Substitutions in a nanobody against a bacterial resolvase/invertase-type recombinase domain

The target, a bacterial resolvase/invertase-type recombinase catalytic domain-containing protein: MNIGYARVSTSGQDLELQRQLLTQSGCARIFEEKISGAKMERPELMRLLDHLRPGDVVVVSRLDRLARSTIDLLSIAEQLNRLGAGLQSLSEPWLSFSEDDRTI

The starting nanobody, numbered sequentially along its chain: QVQLQESGGGLVQAGGSLRLSCATSTHLSSIYSVAWFRQAPGKEREFVAVLRLRRGRTDYANSVKNRFTISRDNAKNTVYLQMNSLKPEDTAVYYCAARLYRSGGTVGLYYSNWGQGTQVTVSS

All structures and statements about binding here come from computation, and none was measured in an experiment.

1. L109→I, in the nanobody's CDR3, left predicted affinity about level with the starting design, which remained the incumbent, or best so far. Leucine lay against L73, L74 and A77 on a target helix. Isoleucine kept those contacts and also reached the target's F97, while the neighboring binder residue Y110 lost touch with target L95. This nonpolar patch seemed to accept either branching pattern in a hydrocarbon side chain of the same size.

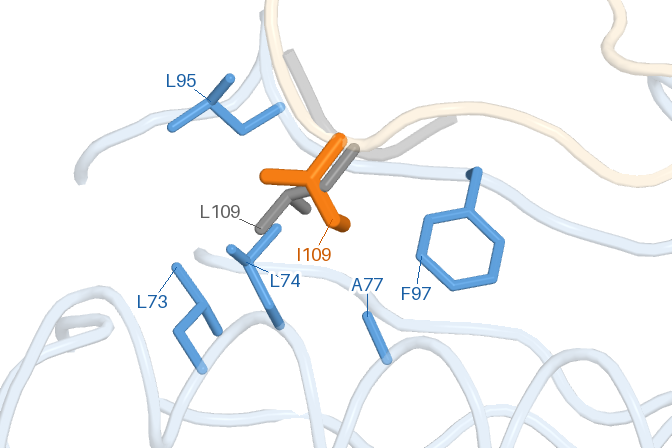
L109→I, with the old side chain in gray, the new one in orange and target residues L73, L74, A77, L95 and F97 in blue. Each close-up shows one of several predicted models, with close polar atoms joined by dashes; a bond that most other predictions lack is treated as absent in the text.

2. R54→N, in CDR2, made no appreciable difference to predicted affinity and was not kept. Like arginine, asparagine rested on the target's D101 and R102 and hydrogen-bonded to the backbone of the latter, so neither length nor positive charge appeared necessary. Elsewhere, binder R99 met target F97 and binder Y101 gained hydrogen bonding to target T103, without evident benefit.

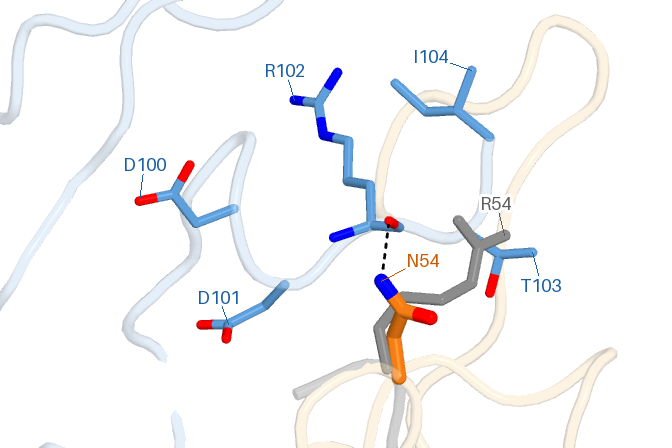
R54→N beside target residues D100, D101, R102, T103 and I104.

3. With T106→D, in CDR3, predicted affinity fell, and the incumbent stayed. Aspartate touched the target's N81 just as threonine had. Farther off, binder R54 gained a hydrogen bond to the backbone of target D100, but binder Y32 lost its bond to the backbone of S98, and binder R52 and Y110 lost packing on D101 and L95, respectively. A negative charge may be unwelcome near this acidic target, although the local contact did not explain the drop.

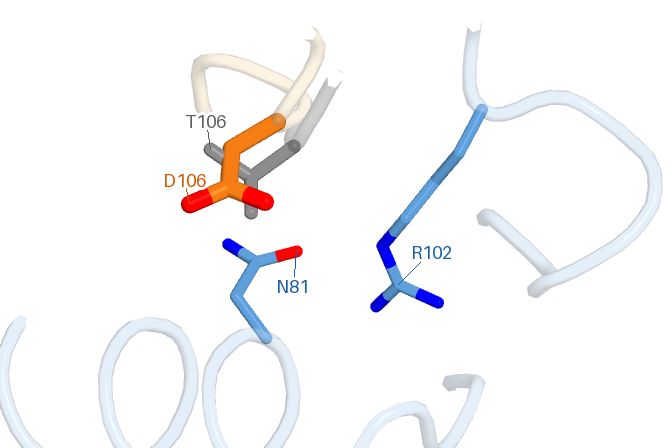
T106→D with target residues N81 and R102.

4. L109→Y lowered predicted affinity sharply and was discarded. Tyrosine retained the target's L74 and A77 but left L73, reaching along the helix to hydrogen-bond with E78 and N81. Among other shifts, binder V107 lost its backbone hydrogen bond to N81. The large ring probably fitted poorly where leucine had sat, and the added polar contacts did not compensate.

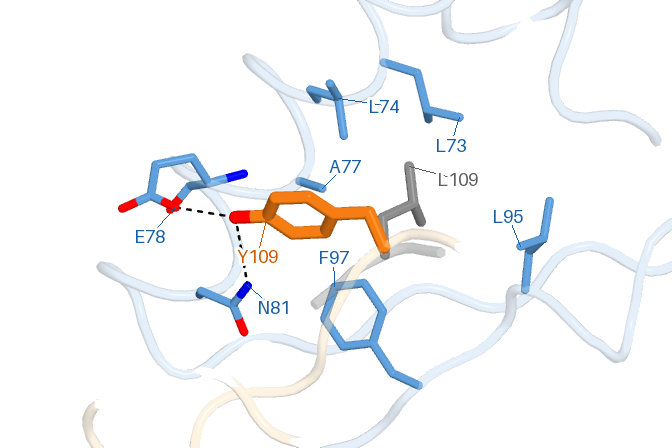
L109→Y among target residues L73, L74, A77, E78, N81, L95 and F97.

5. Predicted affinity dropped steeply with Y32→K, in CDR1, so the starting design stood. Tyrosine had packed against the target's F97, D101 and R102 while hydrogen-bonding to D101 and the backbone of S98. The lysine design could not be placed reliably on the target, leaving no new contacts to interpret. Lysine might seem a natural partner for D101, but it presumably could not replace a rigid ring that supplied both packing surface and a hydroxyl.

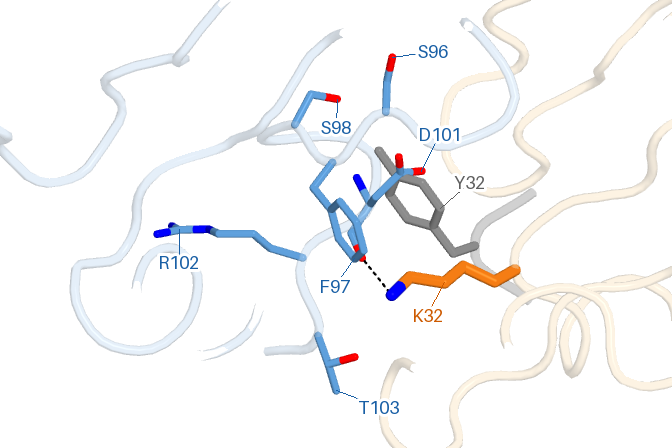
Y32→K with target residues S96, F97, S98, D101, R102 and T103.

6. V50→I, in CDR2, reduced predicted affinity and was dropped. Both side chains leaned on the target's W94, so the contacts offered no direct explanation. Binder F37, F47 and Y111 also surrounded that tryptophan, and there may have been no room for an extra carbon.

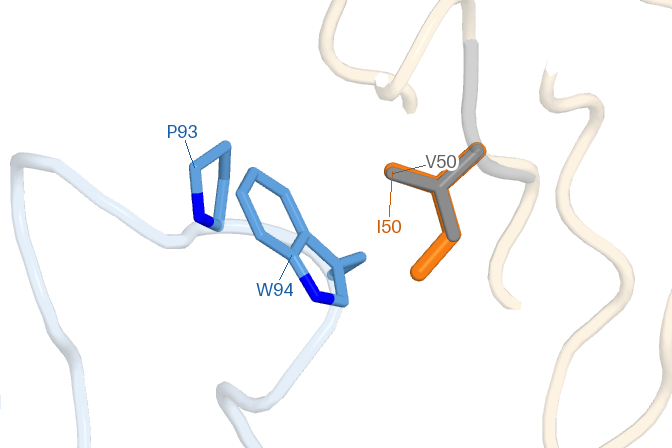
V50→I next to target residues P93 and W94.

7. After R57→F, also in CDR2, predicted affinity was essentially unchanged, and the incumbent held. Arginine had formed a salt bridge with the target's D101, whereas phenylalanine made no lasting contact. Binder R52 also lost its hydrogen bond to the backbone of target P93. The bridge from position 57 looked dispensable, perhaps because R52 still paired with the same aspartate.

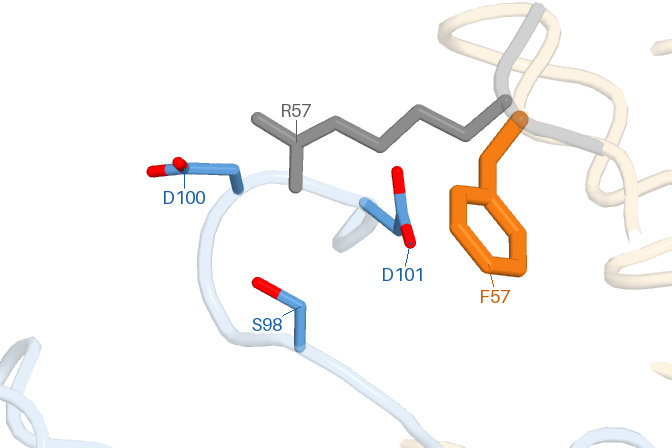
R57→F near target residues S98, D100 and D101.

8. Y111→E, in CDR3, caused a large fall in predicted affinity and was rejected. Tyrosine had covered the target's W94 and L95 and hydrogen-bonded to the W94 backbone. With glutamate, no dependable binding arrangement emerged. Removing an aromatic face and putting a charge beside these hydrophobic residues would both be expected to cost binding.

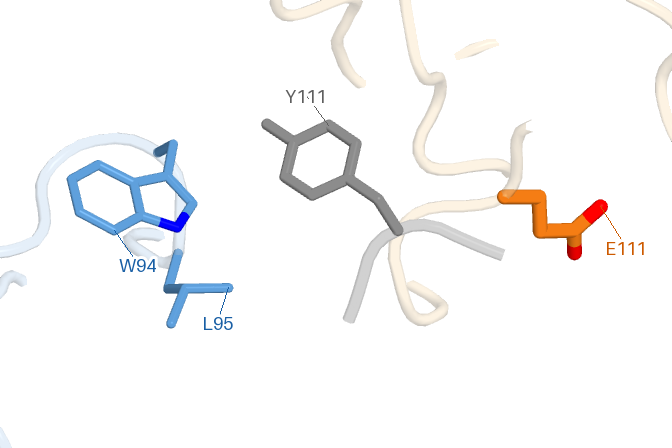
Y111→E, laid onto the earlier design's pose, with target residues W94 and L95.

9. D59→E, in CDR2, raised predicted affinity, and this design became the incumbent. Glutamate has the same charge as aspartate with one more methylene, and both packed against the target's P93. Nearby, binder R55 gained a salt bridge to target D100. Binder R52 gave up its hydrogen bond to the P93 backbone and its packing on D101, and Y110 left target L95. The longer side chain may have let CDR2 settle more favorably, but these mixed changes did not establish a cause.

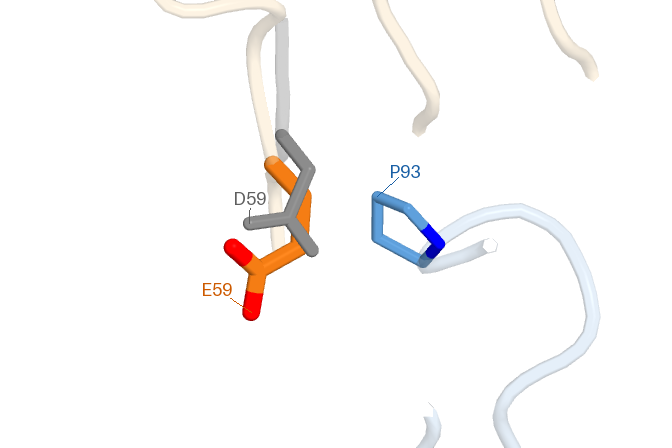
D59→E against target residue P93.

10. Predicted affinity fell when R52→K was made in CDR2 of the new incumbent, so arginine stayed. Lysine preserved the salt bridge to the target's D101 and added packing there. Binder Y32 and V107 gained contact with target R102, while binder R57 lost a hydrogen bond to S98 and binder Y101 lost packing on T103. Charge alone was apparently not enough. Arginine's flat guanidinium group may have organized the surrounding contacts better than lysine's compact amine.

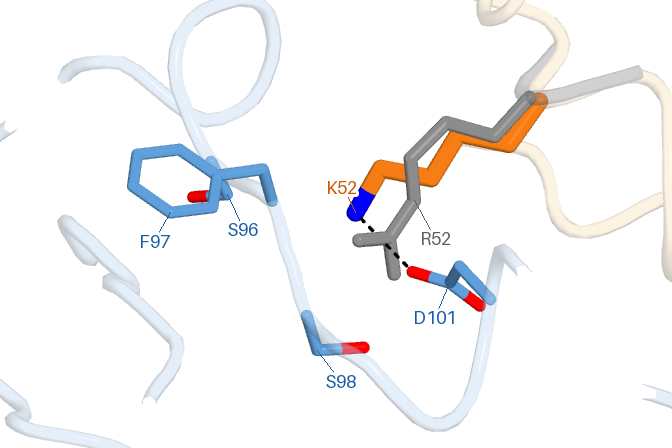
R52→K with target residues S96, F97, S98 and D101.

11. R54→Y neither raised nor lowered predicted affinity noticeably, and it was not carried forward. Arginine had touched the target's D101 and hydrogen-bonded to the backbone of target R102. Tyrosine traded that bond for broader packing across D101, R102 and T103. Binder R52 and R55 lost their salt bridges, though R52 recovered its earlier contacts with P93 and D101. Together with the asparagine design, this suggested that position 54 tolerates quite different side chains.

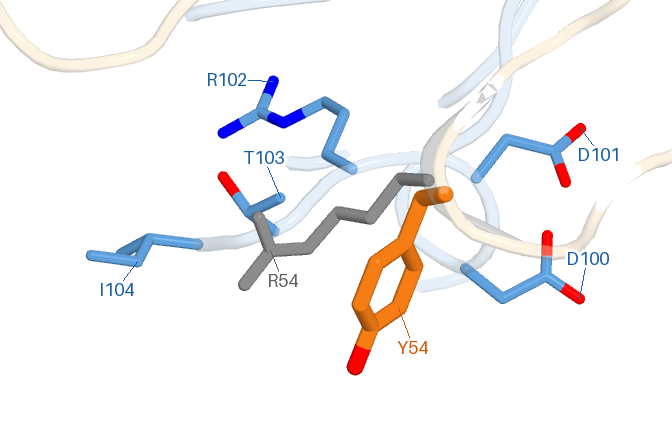
R54→Y beside target residues D100, D101, R102, T103 and I104.

12. Y110→D, in CDR3, gave about the same predicted affinity as the incumbent, which was retained. Tyrosine had lain on the target's T70 and L74, but aspartate had no persistent partner. Binder L109 picked up contact with target L95, possibly offsetting the loss. A tyrosine can evidently touch the target without contributing much to predicted binding.

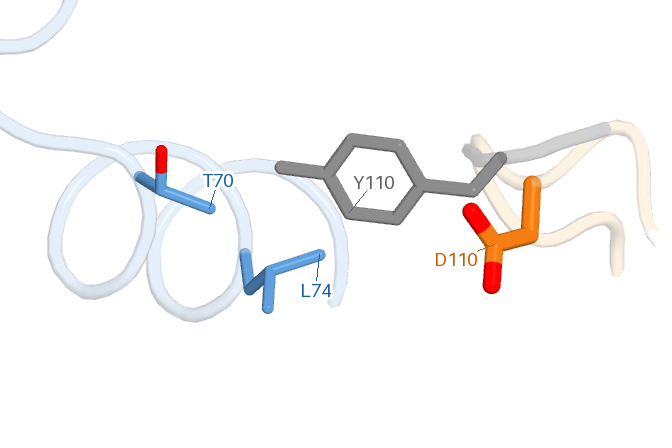
Y110→D near target residues T70 and L74.

13. At the adjacent position, Y111→D sent predicted affinity far below the incumbent's and was set aside. As with glutamate, no trustworthy model of the complex resulted. Aspartate has neither the reach nor the nonpolar surface to reproduce tyrosine's packing on target W94 and L95 and its bond to the W94 backbone. These designs could not separate the cost of losing the ring from that of adding a charge.

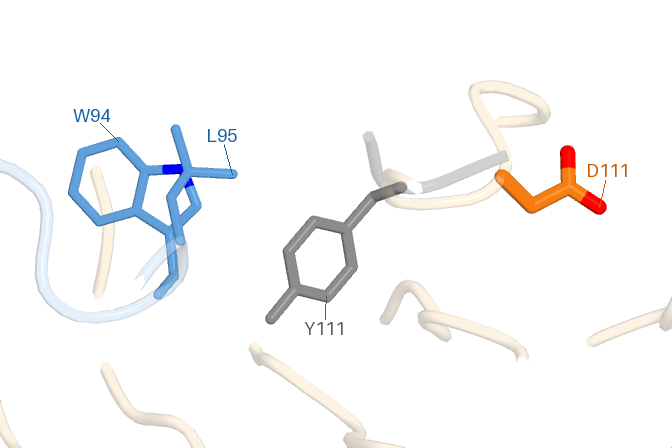
Y111→D, laid onto the earlier design's pose, with target residues W94 and L95.

14. A steep fall in predicted affinity followed L109→K, and leucine stayed in place. In the incumbent it contacted the target's L73, L74, A77 and F97, of which lysine kept only L74. Binder T106 and V107 also lost their contacts with target N81, and Y110 came away from T70. A charged side chain probably could not settle into this hydrophobic patch, loosening the neighboring stretch of CDR3.

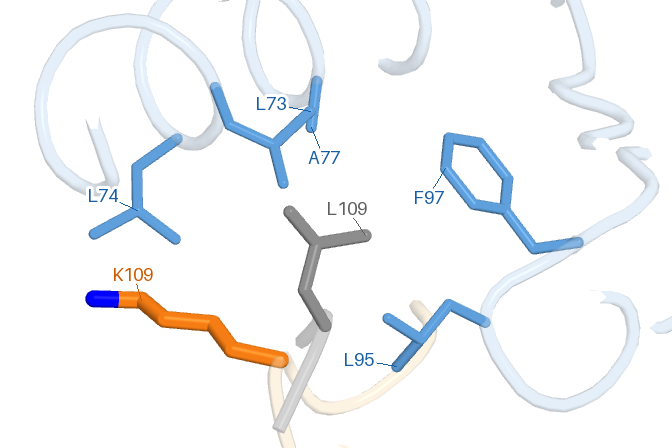
L109→K among target residues L73, L74, A77, L95 and F97.

15. L109→Y, this time alongside E59, lowered predicted affinity, though less severely than before, and was not adopted. Tyrosine held on to the target's L74 and A77 but lost L73 and F97. Binder V107 again lost its backbone hydrogen bond to N81, and Y110 lost contact with L74. Every unfavorable substitution at 109 had given up L73, whereas isoleucine had kept it, suggesting that the site needs an aliphatic side chain of about leucine's size.

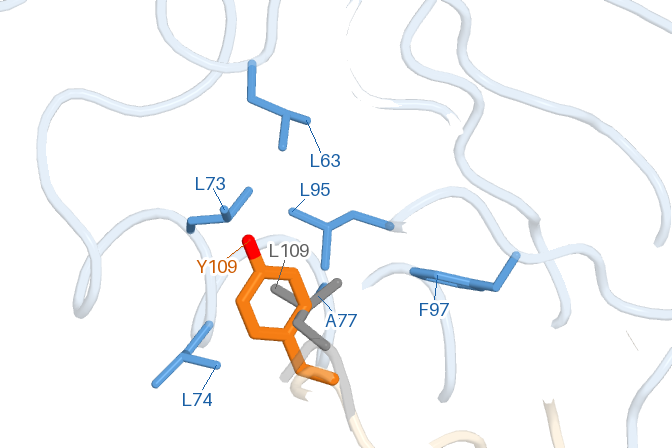
L109→Y among target residues L63, L73, L74, A77, L95 and F97.

16. With V107→W, in CDR3, predicted affinity rose, and the design replaced the incumbent. Valine had touched the target's F97 and hydrogen-bonded through its backbone to N81. Tryptophan gave up that bond and spread across target F97, S98, D101 and R102. Binder G105 gained a backbone-to-backbone hydrogen bond with target T103, and Y110 returned to L95, while binder Y101 and T106 lost packing on target R102 and N81, respectively. The broad indole ring likely covered surface that valine could not reach, outweighing the lost N81 contacts.

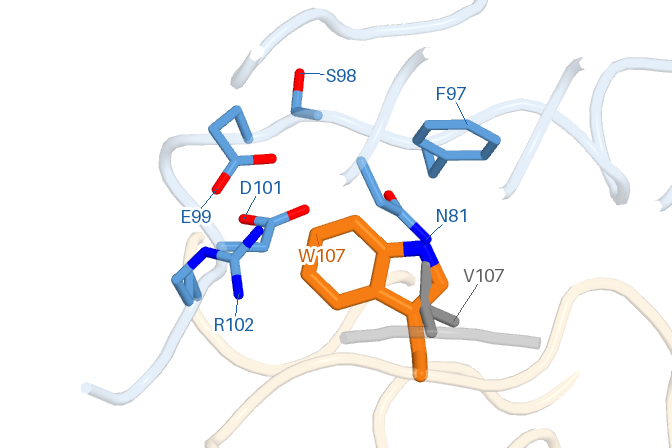
V107→W with target residues N81, F97, S98, E99, D101 and R102.

The best design overall carried D59→E and V107→W. Its interface was modelled with confidence, and its predicted affinity was far above that of the starting nanobody.

Its sequence: QVQLQESGGGLVQAGGSLRLSCATSTHLSSIYSVAWFRQAPGKEREFVAVLRLRRGRTEYANSVKNRFTISRDNAKNTVYLQMNSLKPEDTAVYYCAARLYRSGGTWGLYYSNWGQGTQVTVSS

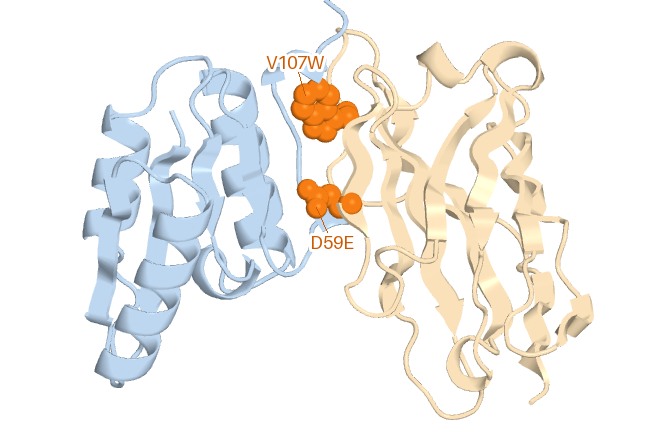
The whole final complex, with the target in pale blue, the nanobody in pale orange and the side chains that differ from the start as orange spheres.

For this target, the predictions favor a binder that covers its hydrophobic surfaces with closely fitting side chains. Target W94 and L95 call for tyrosine at binder position 111, with valine preferred to isoleucine at 50. Binder F37, F47 and R99 also engage this region, though they were never varied. The target stretch from F97 to R102 favors aromatic residues, tyrosine at 32 and tryptophan at 107. The helical patch around target L73 and L74 suits leucine or isoleucine at 109.

Among the charged positions, the predictions prefer arginine to lysine at binder 52, facing target D101, and glutamate to aspartate at 59, beside target P93. Positions 54, 57 and 110 accepted the substitutions tried with little predicted effect. The choices to avoid are acidic residues at 111, aspartate at 106, lysine at 32 or 109, and tyrosine at 109. Extra bulk was favored where it could spread over more of the target, as at 107, and disfavored where the fit already appeared snug.